An antibody Fv against a Hymenobacter VapC family toxin

A proline cradled between both antibody chains marked the modelled binding site on this target, a VapC family toxin of a type II toxin-antitoxin system from Hymenobacter.

Target sequence: MRALLDTNIIIEFWKKNPLMLRHLQVFVPNGFIISAATEAELIVGALNRADLQKIRQDLQLLEVLPLTPAISQLTSDLLVKYTLSHCLSFTDALIAATALHHRLPLFTLNRKDFHYIAGL

Starting design: VH: EVQLQQSGTVLARPGASVKMSCEASGYDFSYYFMHWLKKRPGQGLEWIGTILPLYDLVSYNQRFKGKAKLTAVTSTSTAYMELSSLTNEDSAVYYCTRIRVYYGRSAASDYWGQGTTLTVSS VL: DIQMTQTTSSLSASLGDRVTISCRASQDIDDELTWYQQKPDGTVKLLIYYADSLYSGVPSRFSGSGSGTDYSLTISNLEQEDVANYFCQQSRSSTLTFGGGTKLEIK

This is the structural model for those sequences.
């Protein structure tokens, strides 16, 4: 089984949360996949140079799906459709657009932030 | 240069346990998923399980739960597979492989160990 | 489990020939198909990932095609070094499965 993992999933994974590790077992044979938006959120979260180096090292575990022109357009379309009605954030729109573009299910701790998006 | 060096041929009796090794070099061992595979003559490969060494995170094929135990020692860049309660059906060649994921869609084994032959006989 | 079937267990062909090796999945695997080459000495190499993407360093005479449940490996302009066992693998499900292999010989 393959899914796009959101930022909070990766944070809990890196903390070695036992429940999260159990949930992630199903993805182990196929690898762990994140969006470029999640990669950026993890990098931006660095507290200092040493923490940044650790984050970059740990990012080696993950396959990062890059932003493309198509994902950029889909992000804009999602924001037009949902930002006023559901407070869809830029970052969540990027993650959702990446999942939709690659036809991947989204694995998230914040299902309520994404459930209203058609086709997700 | 990436290499996976597997331990030598094992002869065992039914009911015994065996532990075989896969020593990695030329890459950052802890940060790559590794498959273990079984090959019997006249049959296709069977996936036994996959380990992520850094987190000691393992997923098993249901058919091998309780038969196989995957571990890793990051300080020596070595993965291990233990097979228990051996039977003639466990006689096979066993491979370790390094995995890469391409485009987030295709997990493929880009480097393979040379294989370890296990023979179980009375 | 997704069953992977290679109905042809062996092929014999001449140098310079073009051959096609088939692999069929029991259900749609959405191009999540990998081809491997196992040489007679036992060494295994990755050839094709994601159904049709050529792995780095693999000669361009190797190509992959197909979709859904039906996939093929094509080898053009056969060379003596192409004598090997060729097998497919799916990565669509969390239980990975392999085809039984097709041995290629040069006559």
């Amino acid at each position: 089984m393959r899914a796009l993992l959101d930022t909070n999933i990766i944070i809990e994974f890196w903390k070695k949360n036992p429940l999260m590790l159990r949930h992630l077992q199903v993805f182990v044979p196929n690898g762990f996949i994140i969006s470029a938006a999640t990669e950026a959120e993890l990098i931006v979260g660095a507290l200092n140079r040493a923490d940044l180096q650790k984050i970059r090292q740990d990012l080696q575990l993950l396959e990062v799906l890059p932003l493309t022109p198509a994902i950029s357009q889909l992000t804009s379309d999602l924001l037009v459709k949902y930002t006023l009605s559901h407070c869809l954030s830029f970052t969540d729109a990027l993650i959702a657009a990446t999942a939709l573009h690659h036809r991947l299910p989204l694995f998230t701790l914040n299902r309520k932030d994404f459930h209203y998006i058609a086709g997700l | 240069e990436v290499q996976l060096q597997q331990s030598g041929t094992v002869l065992a009796r039914p009911g015994a346990s065996v532990k075989m090794s896969c020593e990695a070099s030329g890459y950052d061992f802890s940060y790559y998923f590794m498959h273990w595979l079984k090959k019997r003559p006249g049959q296709g490969l069977e996936w036994i399980g996959t380990i992520l060494p850094l987190y000691d995170l393992v997923s098993y094929n249901q058919r091998f739960k309780g038969k196989a135990k995957l571990t890793a020692v990051t300080s020596t860049s070595t993965a291990y597979m233990e097979l228990s309660s051996l039977t003639n059906e466990d006689s096979a060649v066993y491979y370790c492989t390094r995995i890469r994921v391409y485009y987030g869609r295709s997990a493929a084994s880009d480097y393979w160990g040379q294989g370890t032959t296990l023979t179980v006989s009375s | 489990d997704i069953q992977m079937t290679q109905t042809t267990s062996s092929l014999s062909a001449s140098l310079g020939d073009r051959v096609t090796i088939s692999c069929r999945a029991s259900q749609d695997i959405d191009d999540e198909l990998t081809w491997y080459q196992q040489k007679p000495d036992g060494t295994v190499k990755l050839l094709i990932y994601y159904a049709d993407s050529l792995y780095s360093g693999v000669p361009s005479r190797f190509s992959g095609s197909g979709s859904g449940t039906d996939y093929s490996l094509t080898i053009s302009n056969l060379e003596q070094e192409d004598v090997a066992n060729y097998f497919c693998q799916q990565s669509r499900s969390s239980t990975l499965t392999f085809g039984g292999g097709t041995k290629l010989e040069i006559k």

All structures and effects on binding were computed, not measured, and reflect a prediction model's judgement of the interface. Numbering is sequential along each chain; binder residues are marked VH or VL, and all others are the target's.

At the start, that proline, P29, lay against VH H35, W47, T50 and S59 and VL L96. VH CDR2 covered the hydrophobic F13, L21, V28 and L61, while VH CDR3 met the polar R2, N30 and E63.

1. The first step changed VH Y to I at position 31 and Y to K at position 55. The pair was predicted to be very harmful and was dropped. VH I31 touched Q60, giving up the tyrosine's packing on Q57 and L61 and its hydrogen bond to D58. VH K55 lost L61 and put a positive charge near K16. Lost packing and repulsion may both have contributed.

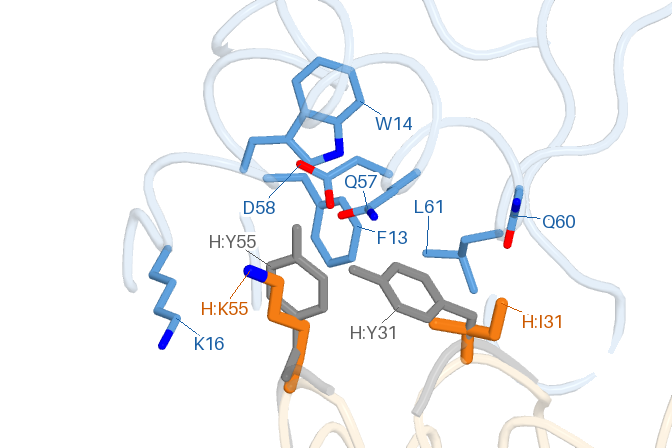
VH Y to I at position 31 and Y to K at position 55 near F13, K16, D58 and L61, with old side chains gray, new ones orange and target residues blue. In every panel, a dashed line is a polar contact in that particular model; the discussion ignores those that don't recur across predictions.

2. VH Y to F at position 31 came with VL S to D at position 91. Together they were predicted to be harmless, but without a gain the starting design stayed. VH F31 lay against Q57, D58 and L61, lacking the hydroxyl that had bonded to D58. VL D91 kept a backbone hydrogen bond to N30 and added a salt bridge with R2, possibly offsetting that loss.

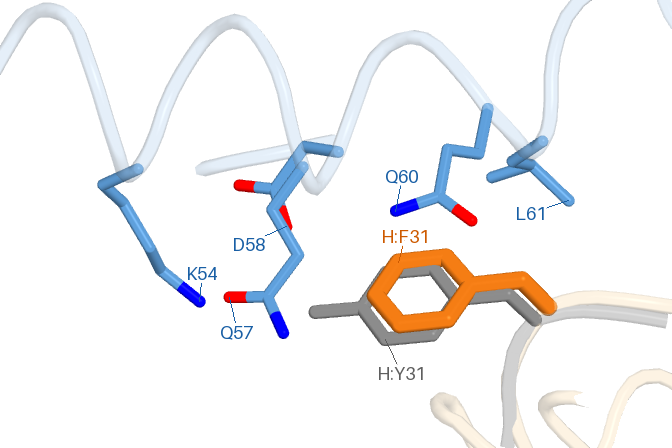
VH Y to F at position 31, beside Q57, D58 and L61.

3. This step combined VH Y to R at position 103 and A to I at position 107 with VL E to Q at position 32. It was expected to help, and gave the best design so far. Where tyrosine had grazed E63 and L65, VH R103 formed a salt bridge with E39 and rested on V64. VH I107 stayed against N30, and VL Q32 exchanged a salt bridge with R2 for a hydrogen bond. No single change could be credited.

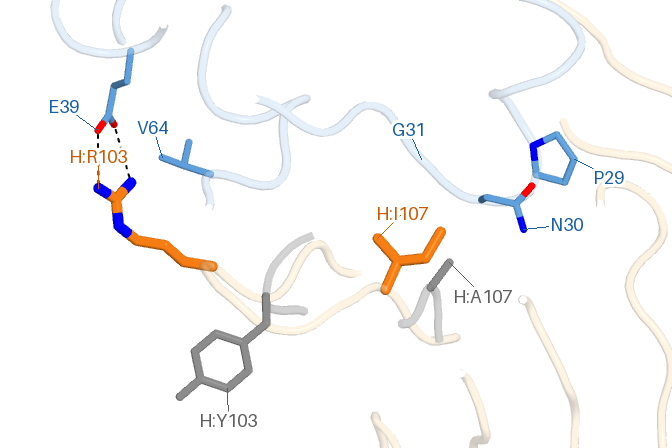
VH Y to R at position 103 and A to I at position 107 near N30, E39 and V64, with the old binder laid onto the new pose.

4. Changing VH Y to A at position 102 and R to V at position 103 was predicted to be neutral, and neither was kept. VH position 102 only brushed E63 either way. VH V103 lost the E39 salt bridge and most contact with V64, which suggested that the bridge was dispensable here.

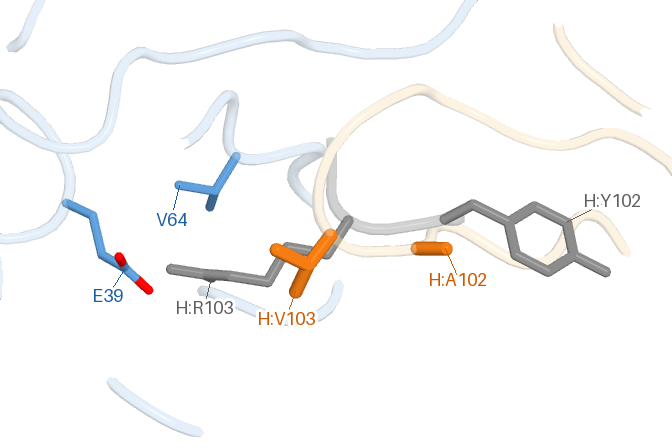
VH R to V at position 103 and Y to A at position 102, with E39 and V64.

5. VH received Y to I at position 102, G to D at position 104 and S to N at position 106. The set was expected neither to help nor to hurt, and was left behind. VH D104 lost the glycine's backbone hydrogen bond with V64, but VH R103 picked one up, perhaps in compensation. VH N106 preserved a backbone bond to E63, while VH Y31 lost a hydrogen bond to K54.

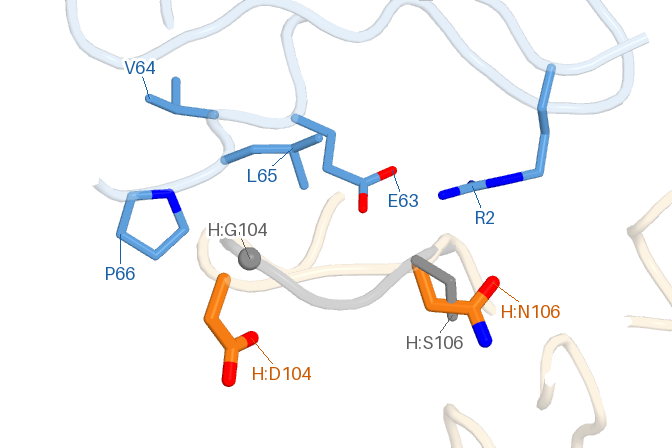
VH G to D at position 104 and S to N at position 106, along E63, V64, L65 and P66.

6. VH Y to P at position 102 and VL D to G at position 30 were predicted to be harmless, leaving the step 3 design in place. Proline, like tyrosine, scarcely reached E63. Glycine removed a salt bridge to the target's own R103, apparently at little cost.

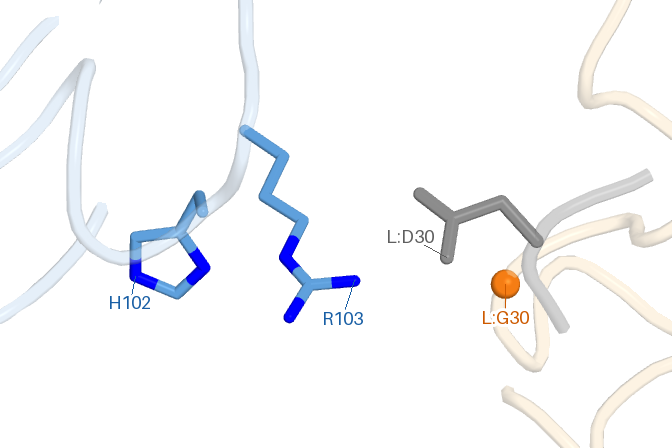
VL D to G at position 30, near the target's H102 and R103.

7. Next came VH Y to P at position 55 and R to F at position 105, which were expected to hurt badly and were discarded. Proline retained F13 and L21 but lost W14 and K16, and nearby VH S59 lost its hydrogen bond to the Q25 backbone. VH F105 gained packing on R2, L65, H102 and L104, seemingly too little to repay a disturbed VH CDR2.

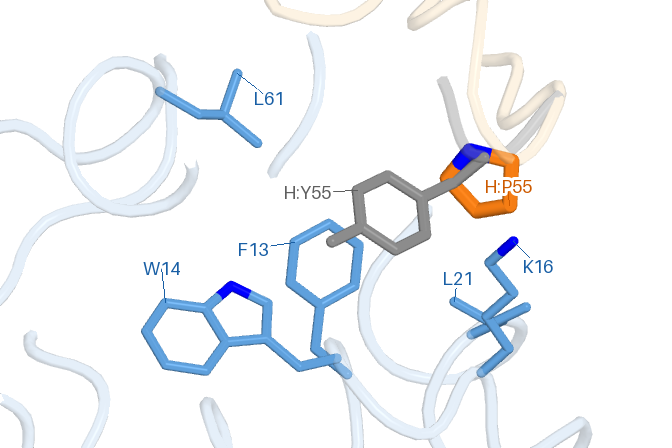
VH Y to P at position 55, with F13, W14, K16 and L21.

8. VH V to I at position 101 was paired with VL R to Q at position 92. Predicted to be helpful, the pair entered the best design so far. Valine had touched only E63, whereas the longer isoleucine also reached the hydrophobic L61 and L62. VL Q92 hydrogen-bonded to R2, which the like-charged arginine had hardly contacted. Either change could have explained the gain.

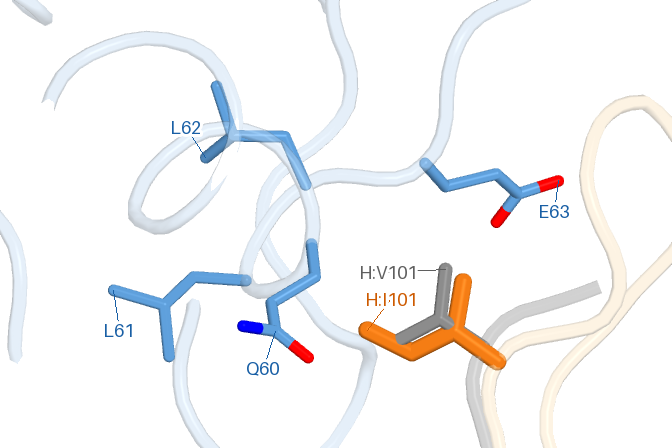
VH V to I at position 101, beside L61, L62 and E63.

9. This step made VH Y to N at position 31 and S to W at position 59. It was predicted to be severely harmful and was not adopted. VH Y31 had bonded to K54 and D58, and VH S59 to the Q25 backbone beside V28. The variant could not be placed reliably, so crowding by tryptophan remained a conjecture.

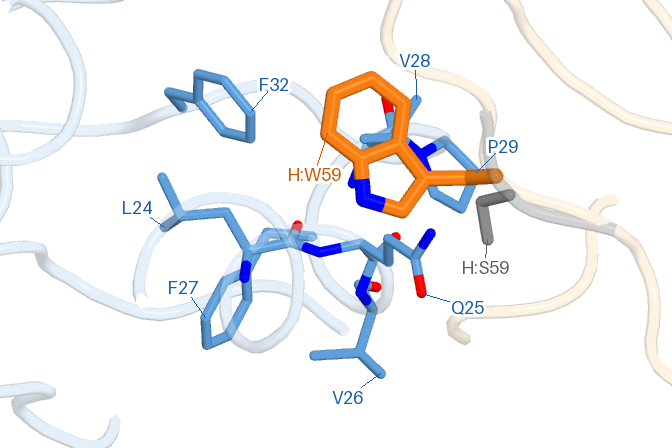
VH S to W at position 59 near Q25, V28 and P29, with the variant laid onto the earlier design's pose.

10. VH T to W at position 50, together with R to G at position 103, was expected to hurt greatly, so the step 8 design stood. VH T50 had fitted against V28 and P29, and VH R103 had engaged E39, V64 and the L59 backbone. No dependable arrangement emerged, though the space beside P29 may have been too small for an indole ring.

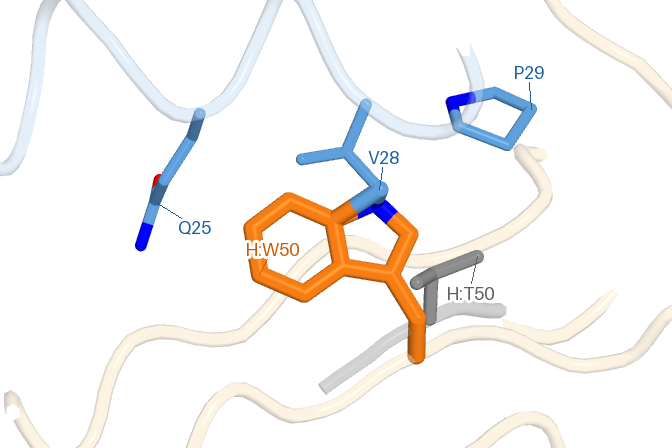
VH T to W at position 50, with Q25, V28 and P29.

11. VH R to D at position 103 and R to W at position 105 accompanied VL Q to W at position 92. The trio was predicted to be highly harmful and was set aside. The old residues had bonded to E39, E63 and R2, respectively. Aspartate might have repelled E39, but the modelled complex was too uncertain to show a cause.

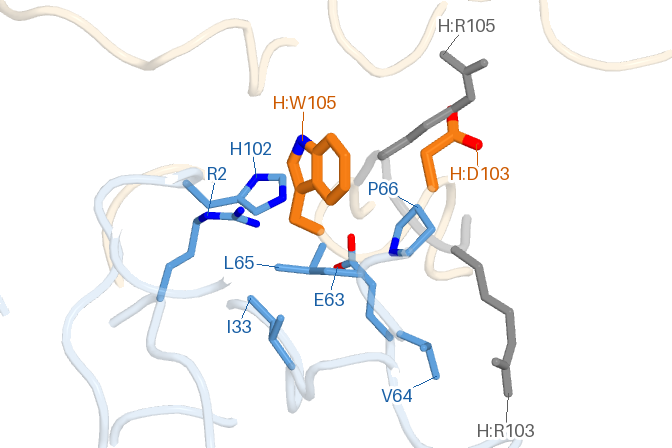
VH R to W at position 105 and R to D at position 103 near R2, E63 and V64, with the variant laid onto the earlier design's pose.

12. The changes VH Y to F at position 31 and R to K at position 103 were expected to hurt and were not retained. Phenylalanine kept Q57 and L61 but lost hydrogen bonds to K54 and D58, and lysine found no lasting partner. Similar losses had been tolerated separately in steps 2 and 4, so their combination or the altered surroundings may have mattered.

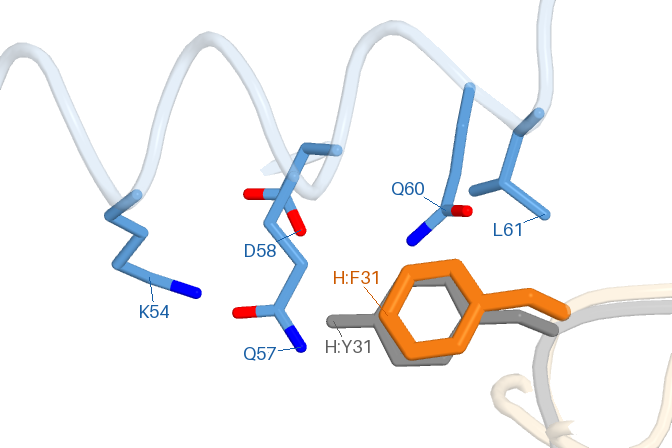
VH Y to F at position 31, among K54, Q57, D58 and L61.

13. VH took D to Y at position 28, L to V at position 52 and S to L at position 59. This was predicted to be very harmful, and none was carried forward. VH D28 had only skimmed Q57, but VH L52 had spanned F13 and L61, and VH S59 had bonded to the Q25 backbone. Without a trustworthy structure, poorer packing and the missing hydroxyl were only possible causes.

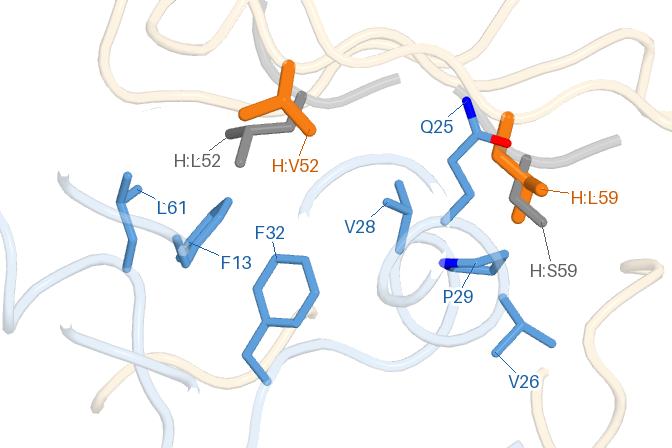
VH S to L at position 59 and L to V at position 52, with F13, Q25, V28 and L61.

14. VH V to A at position 58 and S to G at position 106 were expected to help, and both joined the best design so far. VH A58 kept its backbone hydrogen bond to Q25. VH G106 made one to E63, which serine had by then only grazed, perhaps because glycine let the loop adjust. Elsewhere VH Y55 gained L21, while VH L57 lost F32 and VL D30 its salt bridge, so the contacts gave no clear explanation.

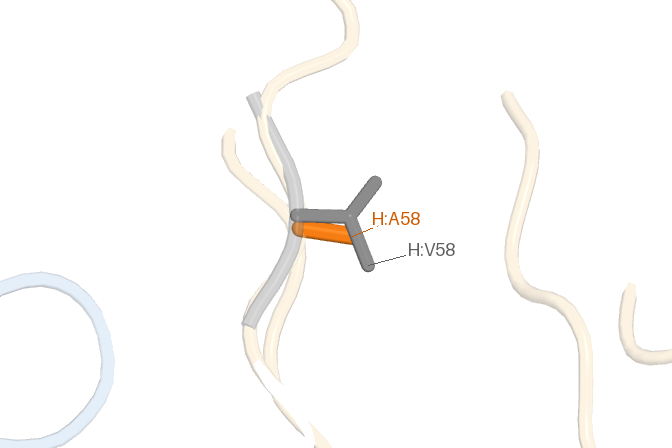
VH V to A at position 58, with no target residue near enough to be drawn.

15. VH I to E at position 101 and I to G at position 107 were combined with VL S to I at position 94. The step was predicted to be harmful and was dropped. VH E101 lost L61 and placed a negative charge beside E63, probably a poor match. VH G107 let go of N30, and VL I94 traded a hydrogen bond to the M1 backbone for contact with V26.

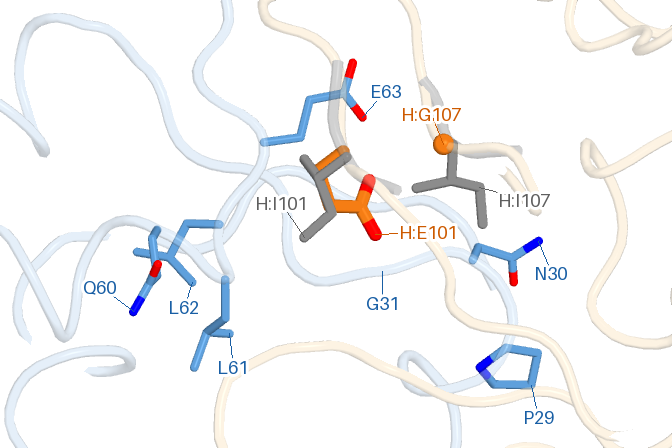
VH I to E at position 101 and I to G at position 107, near N30, L61, L62 and E63.

The step 14 design was the best overall, and was predicted to bind far better than the start. It carried the changes of steps 3, 8 and 14: VH A58, I101, R103, G106 and I107, and VL Q32 and Q92.

Final design: VH: EVQLQQSGTVLARPGASVKMSCEASGYDFSYYFMHWLKKRPGQGLEWIGTILPLYDLASYNQRFKGKAKLTAVTSTSTAYMELSSLTNEDSAVYYCTRIRIYRGRGIASDYWGQGTTLTVSS VL: DIQMTQTTSSLSASLGDRVTISCRASQDIDDQLTWYQQKPDGTVKLLIYYADSLYSGVPSRFSGSGSGTDYSLTISNLEQEDVANYFCQQSQSSTLTFGGGTKLEIK

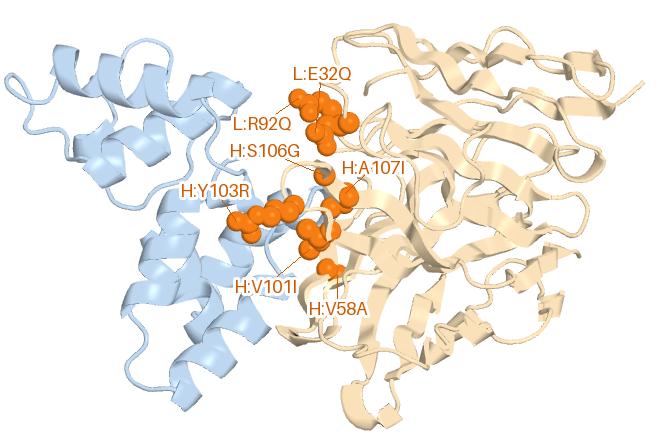
The whole final complex, with the target pale blue, the binder pale orange and side chains that differ from the start as orange spheres.

The predictions favored preserving the cover over the target's hydrophobic patch: small hydroxyl-bearing residues at VH positions 50 and 59 beside V28 and P29, leucine at VH 52 against F13 and L61, and aromatic rings at VH 31 and 55. Along the strand bearing E63 and V64, they favored an aliphatic residue at VH 101 and backbone hydrogen bonds from VH 104 to 106. Arginine at VH 103 suited E39 without appearing essential, and VH 102 tolerated varied side chains. The preferred design also met N30 with isoleucine at VH 107, and R2 with glutamines at VL 32 and 92. Although each came with other changes, the predictions argued against bulk at VH 50 or 59, losing either aromatic ring, and acidic residues at VH 101 or 103.